# Fitting a minibinder to a NUDIX hydrolase

On a NUDIX hydrolase from Clostridiaceae, a surface of loops and strands offers aromatic and aliphatic side chains beside a cluster of mostly acidic residues. A 69-residue helical minibinder covered this surface, mainly with its first helix. Every structure and binding outcome here was computed rather than measured.

Target sequence: MKLEKIEKITNFKYLNLYKLKLKNKKGNQKDYFVASRRDKEDLTCVTKDHNKADGVMIIPITKENEFVIIKQYRPAIDGFIYEFPAGLVDEGETVEEASRRELFEETGLECVAFEYLIKPSYTSVGMSDENVAIVKMLVEGIPTSENTEEDEEIEILKIPVKDFKKFAKDNIVSIKVAMVAAFIDGI

Starting binder: GPSDDEDREFSDMLLLIFEQTLHLHNFARARRLNRILERRSQGNAEFMAEIAEMWQIIDEAEAEWRASQ

Backbone model:
């Protein structure tokens, strides 16, 4: 496929639809739709910058060797799901700054040690250029949901690492939680 | 801030509706999701305007898809 032209379809505030006009290996025109939080000039298909993070995903671990997980309501499934803490990187924030802010807002915990594990990876590249950086944190403090937003329904759980695989098997979890759980004992 | 999570949830739902409409051609689910978004967005005029445009996008995409079959 060769990208020939990009057309912005919507003029929404927070997320926009773009039509990519591609030429396939036979030379035929193909249209492909991509949703993005970025302006047209900043689209990943334009900049080819795979290192700019839209968001962060945080793998928080306590001194007692427990994962910190949130249980959150998601309208898309009309139900609760277990996820790692995550959020968007604000304008002017580094990955570390965004991670510390999101951890505190969602759990009330403080980061004692920070590790940038994996540079930005795509969440659903078939439909969006959205990506997230993956970070690991040693965390401490008393969990609280008092810093969450009004419409957020968040419960904070500490799950011993040794129990995490069973936890993921027994519950509705995000793919990111499932992947960590599936390989917790190694390959 | 307080409005950042509402904005993120709204745009996450838009992303899902776009996928259902344009990649999966599941127009029934796209409409169900847009209706959920509409009910949750009452009182936000900017969100309601974008939702109204999404109804039109779904309708036009379905018409185009059916004509191409």
């Amino acid at each position: 496929m060769k990208l020939e032209k990009i057309e912005k379809i919507t003029n929404f505030k927070y997320l926009n639809l773009y039509k990519l006009k591609l030429k396939n290996k036979k030379g035929n025109q193909k249209d492909y739709f991509v949703a993005s939080r970025r302006d047209k000039e900043d689209l990943t298909c334009v900049t080819k910058d795979h290192n700019k993070a839209d968001g962060v995903m945080i793998i928080p671990i306590t001194k007692e060797n427990e994962f910190v997980i949130i249980k959150q309501y998601r309208p898309a499934i009309d139900g609760f799901i277990y996820e790692f803490p995550a959020g968007l990187v604000d304008e002017g924030e580094t990955v570390e700054e965004a991670s510390r802010r999101e951890l505190f807002e969602e759990t009330g915990l403080e980061c004692v040690a920070f590790e940038y594990l994996i540079k930005p990876s795509y969440t659903s590249v078939g439909m969006s250029d959205e990506n997230v950086a993956i970070v690991k944190m040693l965390v401490e403090g008393i969990p609280t949901s008092e810093n969450t937003e009004e419409d957020e329904e968040i419960e904070i759980l500490k799950i011993p690492v040794k129990d995490f695989k069973k936890f993921a098997k027994d519950n509705i979890v995000s793919i990111k939680v499932a992947m960590v759980a599936a390989f917790i004992d190694g390959i | 801030g307080p409005s950042d999570d509402e904005d993120r949830e709204f745009s996450d739902m838009l992303l899902l509706i776009f996928e259902q409409t344009l990649h999966l051609h599941n127009f029934a689910r796209a409409r169900r999701l847009n209706r959920i978004l509409e009910r949750r967005s009452q009182g936000n005029a900017e969100f309601m305007a974008e939702i109204a445009e999404m109804w039109q996008i779904i309708d036009e995409a379905e018409a185009e898809w059916r004509a191409s079959q």

Each trial made replacements in the running best, initially the starting binder, and was compared with it.

## The aromatic patches and their surroundings

Trial 1 made E19W/E50Y. Binder E19 had touched target M127, while E50, in the third helix, lay against target F12 and hydrogen-bonded to the backbone of K13. The variant came out behind in the prediction. It could not be placed reliably, so crowding by the rings was only a possible cause.

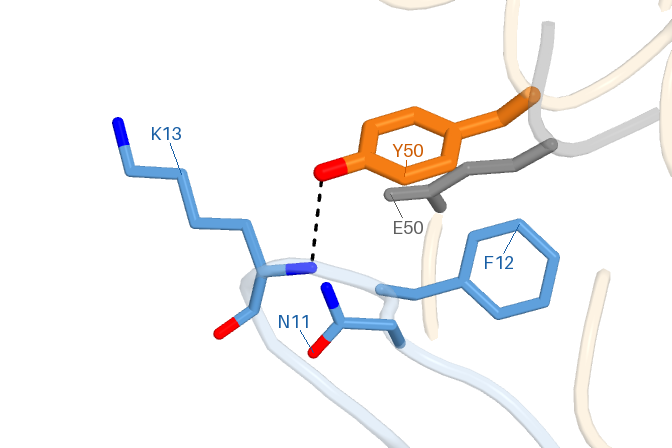
E50Y beside target N11, F12 and K13, with the old side chain gray, the new one orange and target residues blue. These views use one predicted model apiece and draw its polar contacts as dashes; a bond that most other predictions lack is treated as absent in the text.

Trial 2, D5N/E50G, removed the same glutamate and neutralized binder D5, which sat against the acidic target residues E149 and E152. The prediction put this pair behind, with no dependable binding geometry. Glycine may have cost a hydrogen bond and helix stability, outweighing any relief of repulsion.

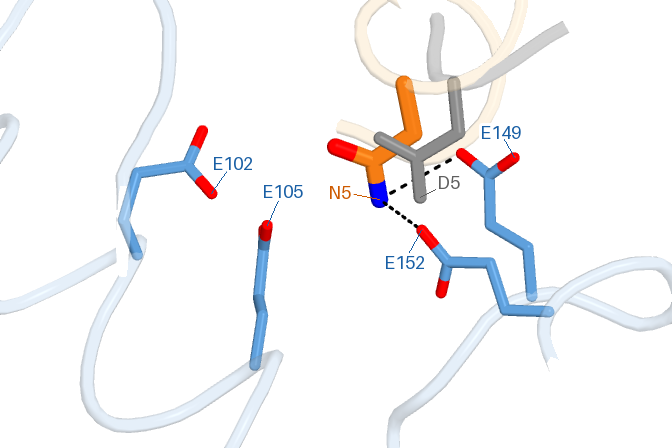
D5N near target E102, E105, E149 and E152.

In trial 3, L22W/F47I changed a leucine touching target L17 and F33, and a phenylalanine without a steady partner. The variant came out about level and was not kept. Binder W22 met the same strand residues, suggesting that extra bulk added little.

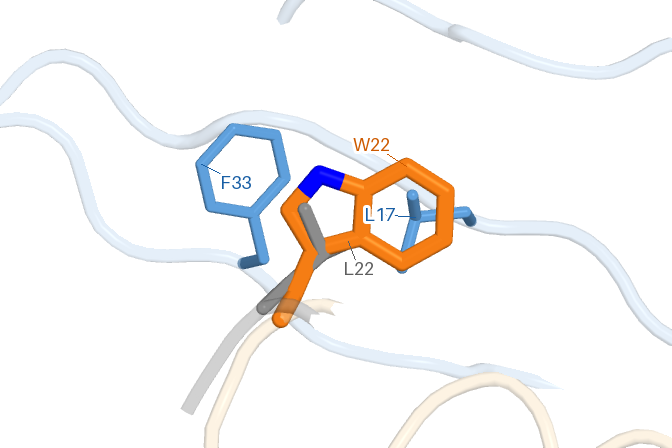
L22W beside target L17 and F33.

Trial 4 tested S11E/H23Y. Binder S11 had hydrogen-bonded to target R37, and binder H23 had touched target Y32 while bonding to the backbone of F33. This variant fell behind in the prediction, its placement uncertain. Either replacement could have disrupted a closely fitted hydrogen bond.

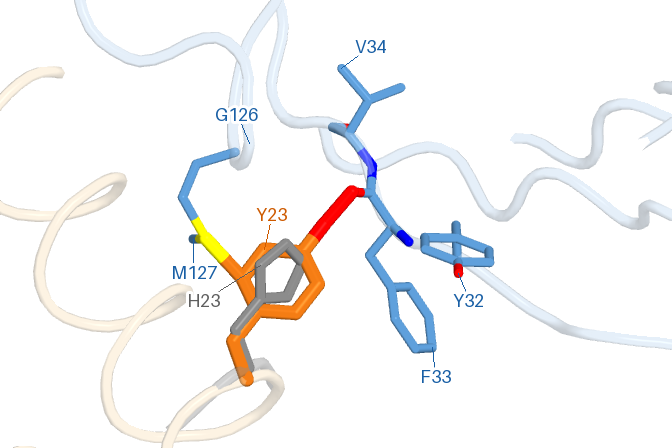
H23Y with target Y32, F33, V34, G126 and M127.

Trial 5, S11D/L15S, changed that serine again along with binder L15, which rested against target L15 and M127. It came out behind and yielded no trustworthy complex. An acid near target R37 perhaps could not compensate for losing leucine's nonpolar surface.

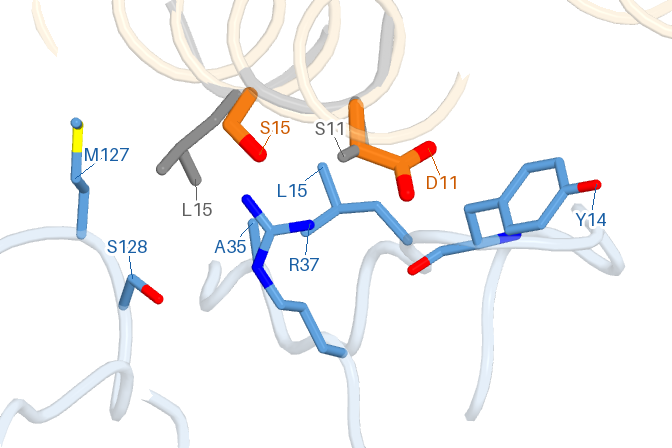
S11D/L15S laid onto the earlier pose, near target L15, R37 and M127.

## The loops around target Y14 and P75

Trial 6 made the single replacement D7Q, where the binder's aspartate had touched and hydrogen-bonded to target Y14. It came out ahead in the prediction and became the running best. Glutamine stayed against Y14 without the hydrogen bond. Elsewhere, binder S3 met target E149, binder E9 met target P75, and binder D4 formed a salt bridge with target R101. Removing a charge from this acidic stretch may have helped it settle beside the target's acids.

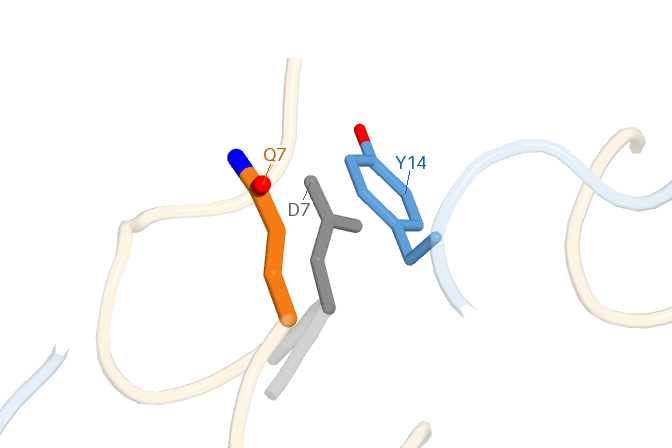
D7Q beside target Y14.

Trial 7 combined Q7D/R40K, at binder positions touching target Y14 and P75, respectively. The prediction placed it behind. The hydrogen bond to Y14 returned and lysine still reached P75, but binder S3 lost target E149. Given trial 6, the restored aspartate was the likelier cause.

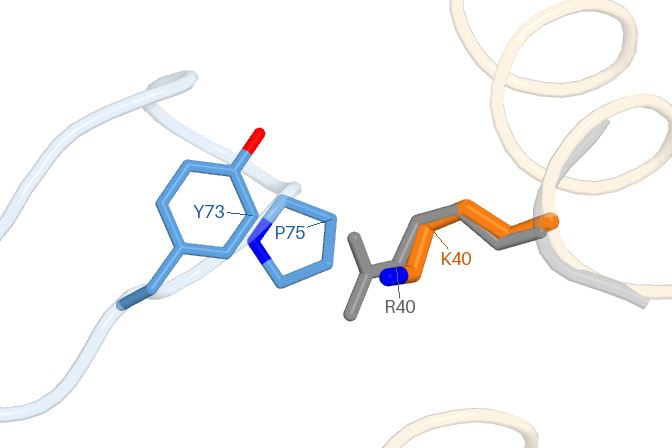
R40K beside target Y73 and P75.

In trial 8, L14D/E50Q altered binder L14, which lay against target F12 and L15, and the glutamate contacting target F12 and K13. The pair came out far behind, without a reliable predicted arrangement. Putting a charge in a nonpolar patch was a plausible cause, though not isolated.

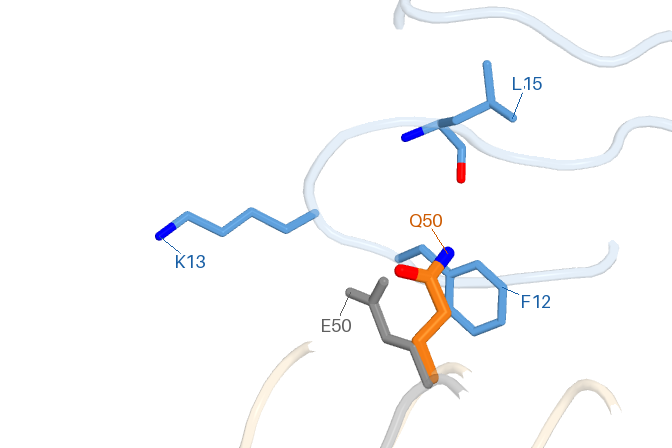
E50Q laid onto the earlier pose, with target F12, K13 and L15.

Trial 9 tried M13F alone, replacing a methionine nestled against target P75 and A76. It landed far behind in the prediction. No convincing complex emerged, but a rigid ring may fit this loop less easily than a flexible chain.

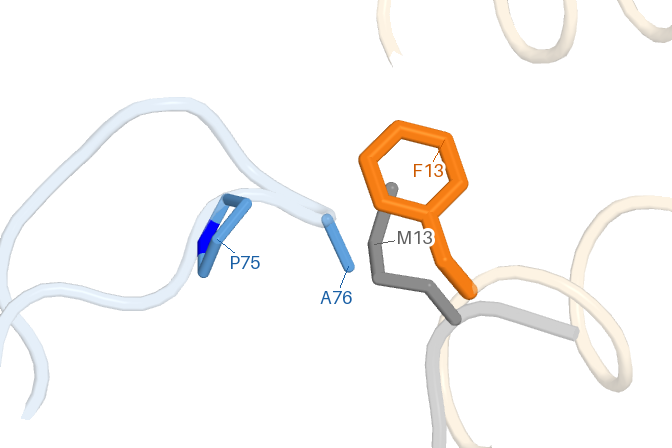
M13F beside target P75 and A76.

## The charged surface along the first helix

Trial 10 introduced D4R/L15K. Binder D4 had bridged to target R101 while sitting near the acids D90 and E102, and binder L15 had touched target M127 and S128. The variant came out far ahead in the prediction and was carried forward. Binder R4 formed salt bridges with target D90 and E105, and binder K15 bridged to target E130 while touching target L15. These pairings apparently outweighed repulsion from target R101 and R37, although neither replacement was tested alone.

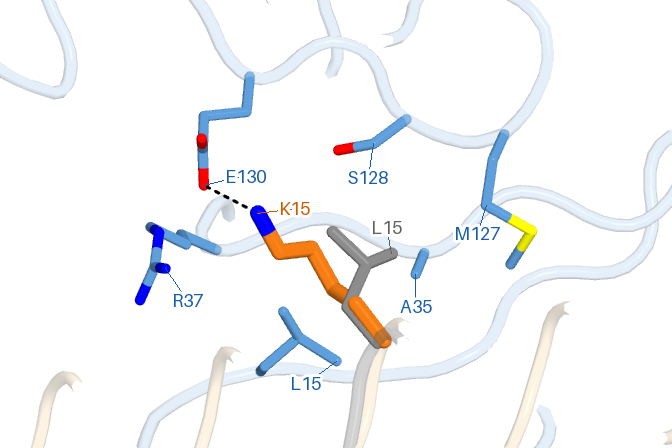
L15K among target L15, R37, M127, S128 and E130.

Trial 11, R4Q/S11Q, exchanged that bridging arginine and the serine contacting target L15 and R37. In the prediction it finished behind. Binder Q4 hydrogen-bonded to target D90, R101 and the L88 backbone, while binder Q11 kept the bond to target R37. Neutral hydrogen bonds may have been a poor trade for salt bridges.

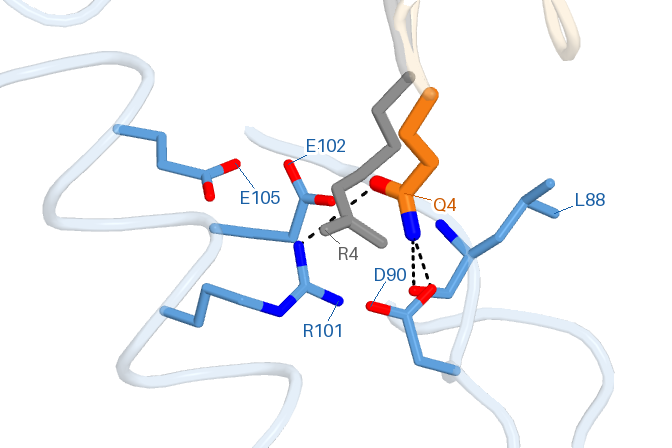
R4Q among target L88, D90, R101, E102 and E105.

Trial 12 made D5A/E6K. Binder D5 had lain near target E102, E106 and E152, whereas binder E6 had no consistent contact. The pair came out ahead in the prediction and became the running best. Binder A5 touched target E149 and E152, the backbone at binder positions 4 and 5 hydrogen-bonded to E149, and binder K6 reached target D151. Shedding two acids probably eased repulsion from this loop.

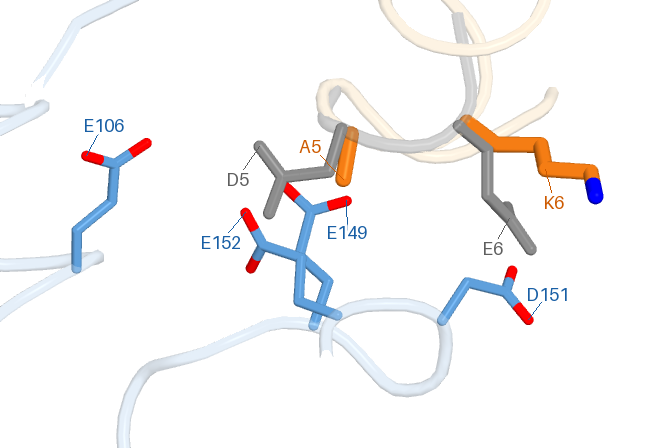
D5A/E6K near target E106, E149, D151 and E152.

## The loop contacts at target Y14, E130 and P75

Trial 13 tested Q7W, at the binder glutamine resting on target Y14. The prediction left it far behind, with its position on the target unresolved. Tryptophan may have been too large for a site that accommodated aspartate and glutamine.

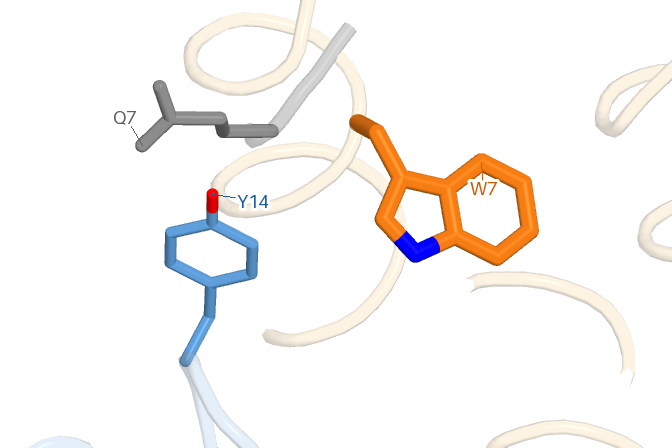
Q7W laid onto the earlier pose, beside target Y14.

In trial 14, K15L/E50V replaced the lysine paired with target E130 and the glutamate bonded to the target's K13 backbone. This variant came out far behind in the prediction. Leucine only grazed its neighbors, and valine kept contact with target F12 but lacked the hydrogen bond. Either lost polar interaction could have mattered.

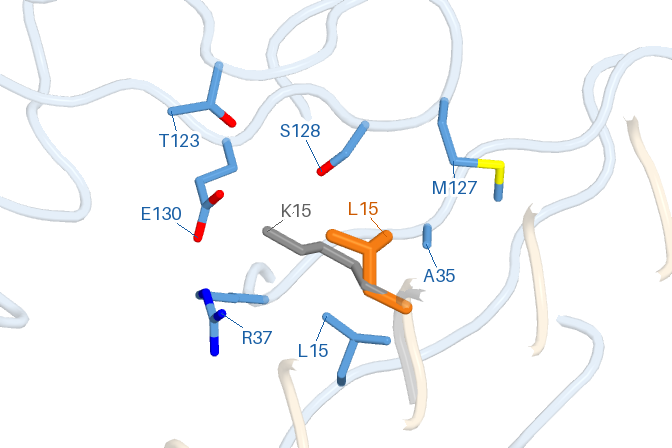
K15L among target L15, R37, M127, S128 and E130.

Trial 15, M13Y, returned to the methionine against target P75 and A76. It trailed far behind in the prediction. Tyrosine retained only P75, binder R40 lost its own contact with that proline, and binder R4 no longer rested on target R101. As with phenylalanine, a ring seemed to disturb the fit.

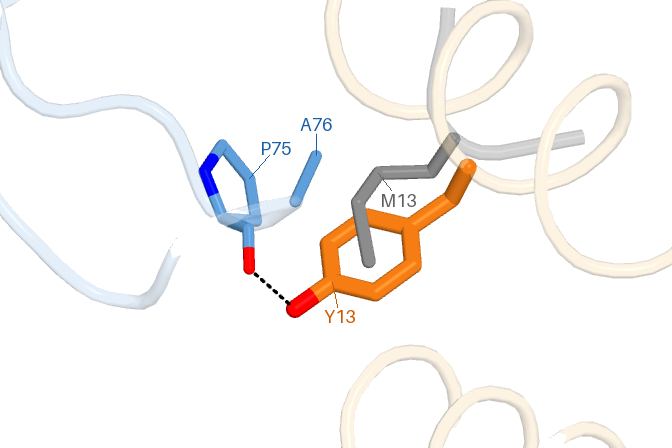
M13Y beside target P75 and A76.

## The whole interface

The best design overall came from trial 12 and carried D4R/D5A/E6K/D7Q/L15K. It came out far ahead of the start in the prediction, with a confidently modelled interface.

Final binder: GPSRAKQREFSDMLKLIFEQTLHLHNFARARRLNRILERRSQGNAEFMAEIAEMWQIIDEAEAEWRASQ

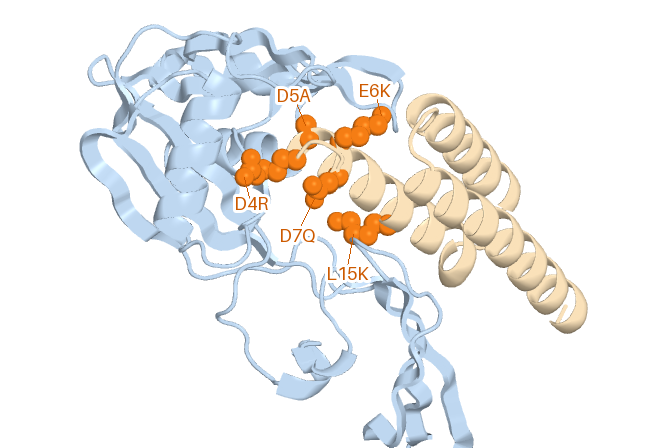
The final complex, with the target pale blue, the binder pale orange and side chains that differ from the start as orange spheres.

The predictions favored a less acidic first helix on the binder: arginine at 4 facing target D90 and E105, alanine and lysine at 5 and 6 beside the acidic loop, glutamine at 7 against target Y14, and lysine at 15 reaching target E130. At binder position 13, they preferred flexible methionine.

They also favored keeping binder L14 against target F12, along with the hydrogen-bonding side chains of binder S11, H23 and E50, though that evidence came from paired replacements. Binder F18 and L22 supplied nonpolar contact around target L17, and binder D12 paired with target R37. The clearest things to avoid were aromatic rings at binder position 13 and tryptophan at 7, followed, less certainly, by acids at 4, 5 or 14.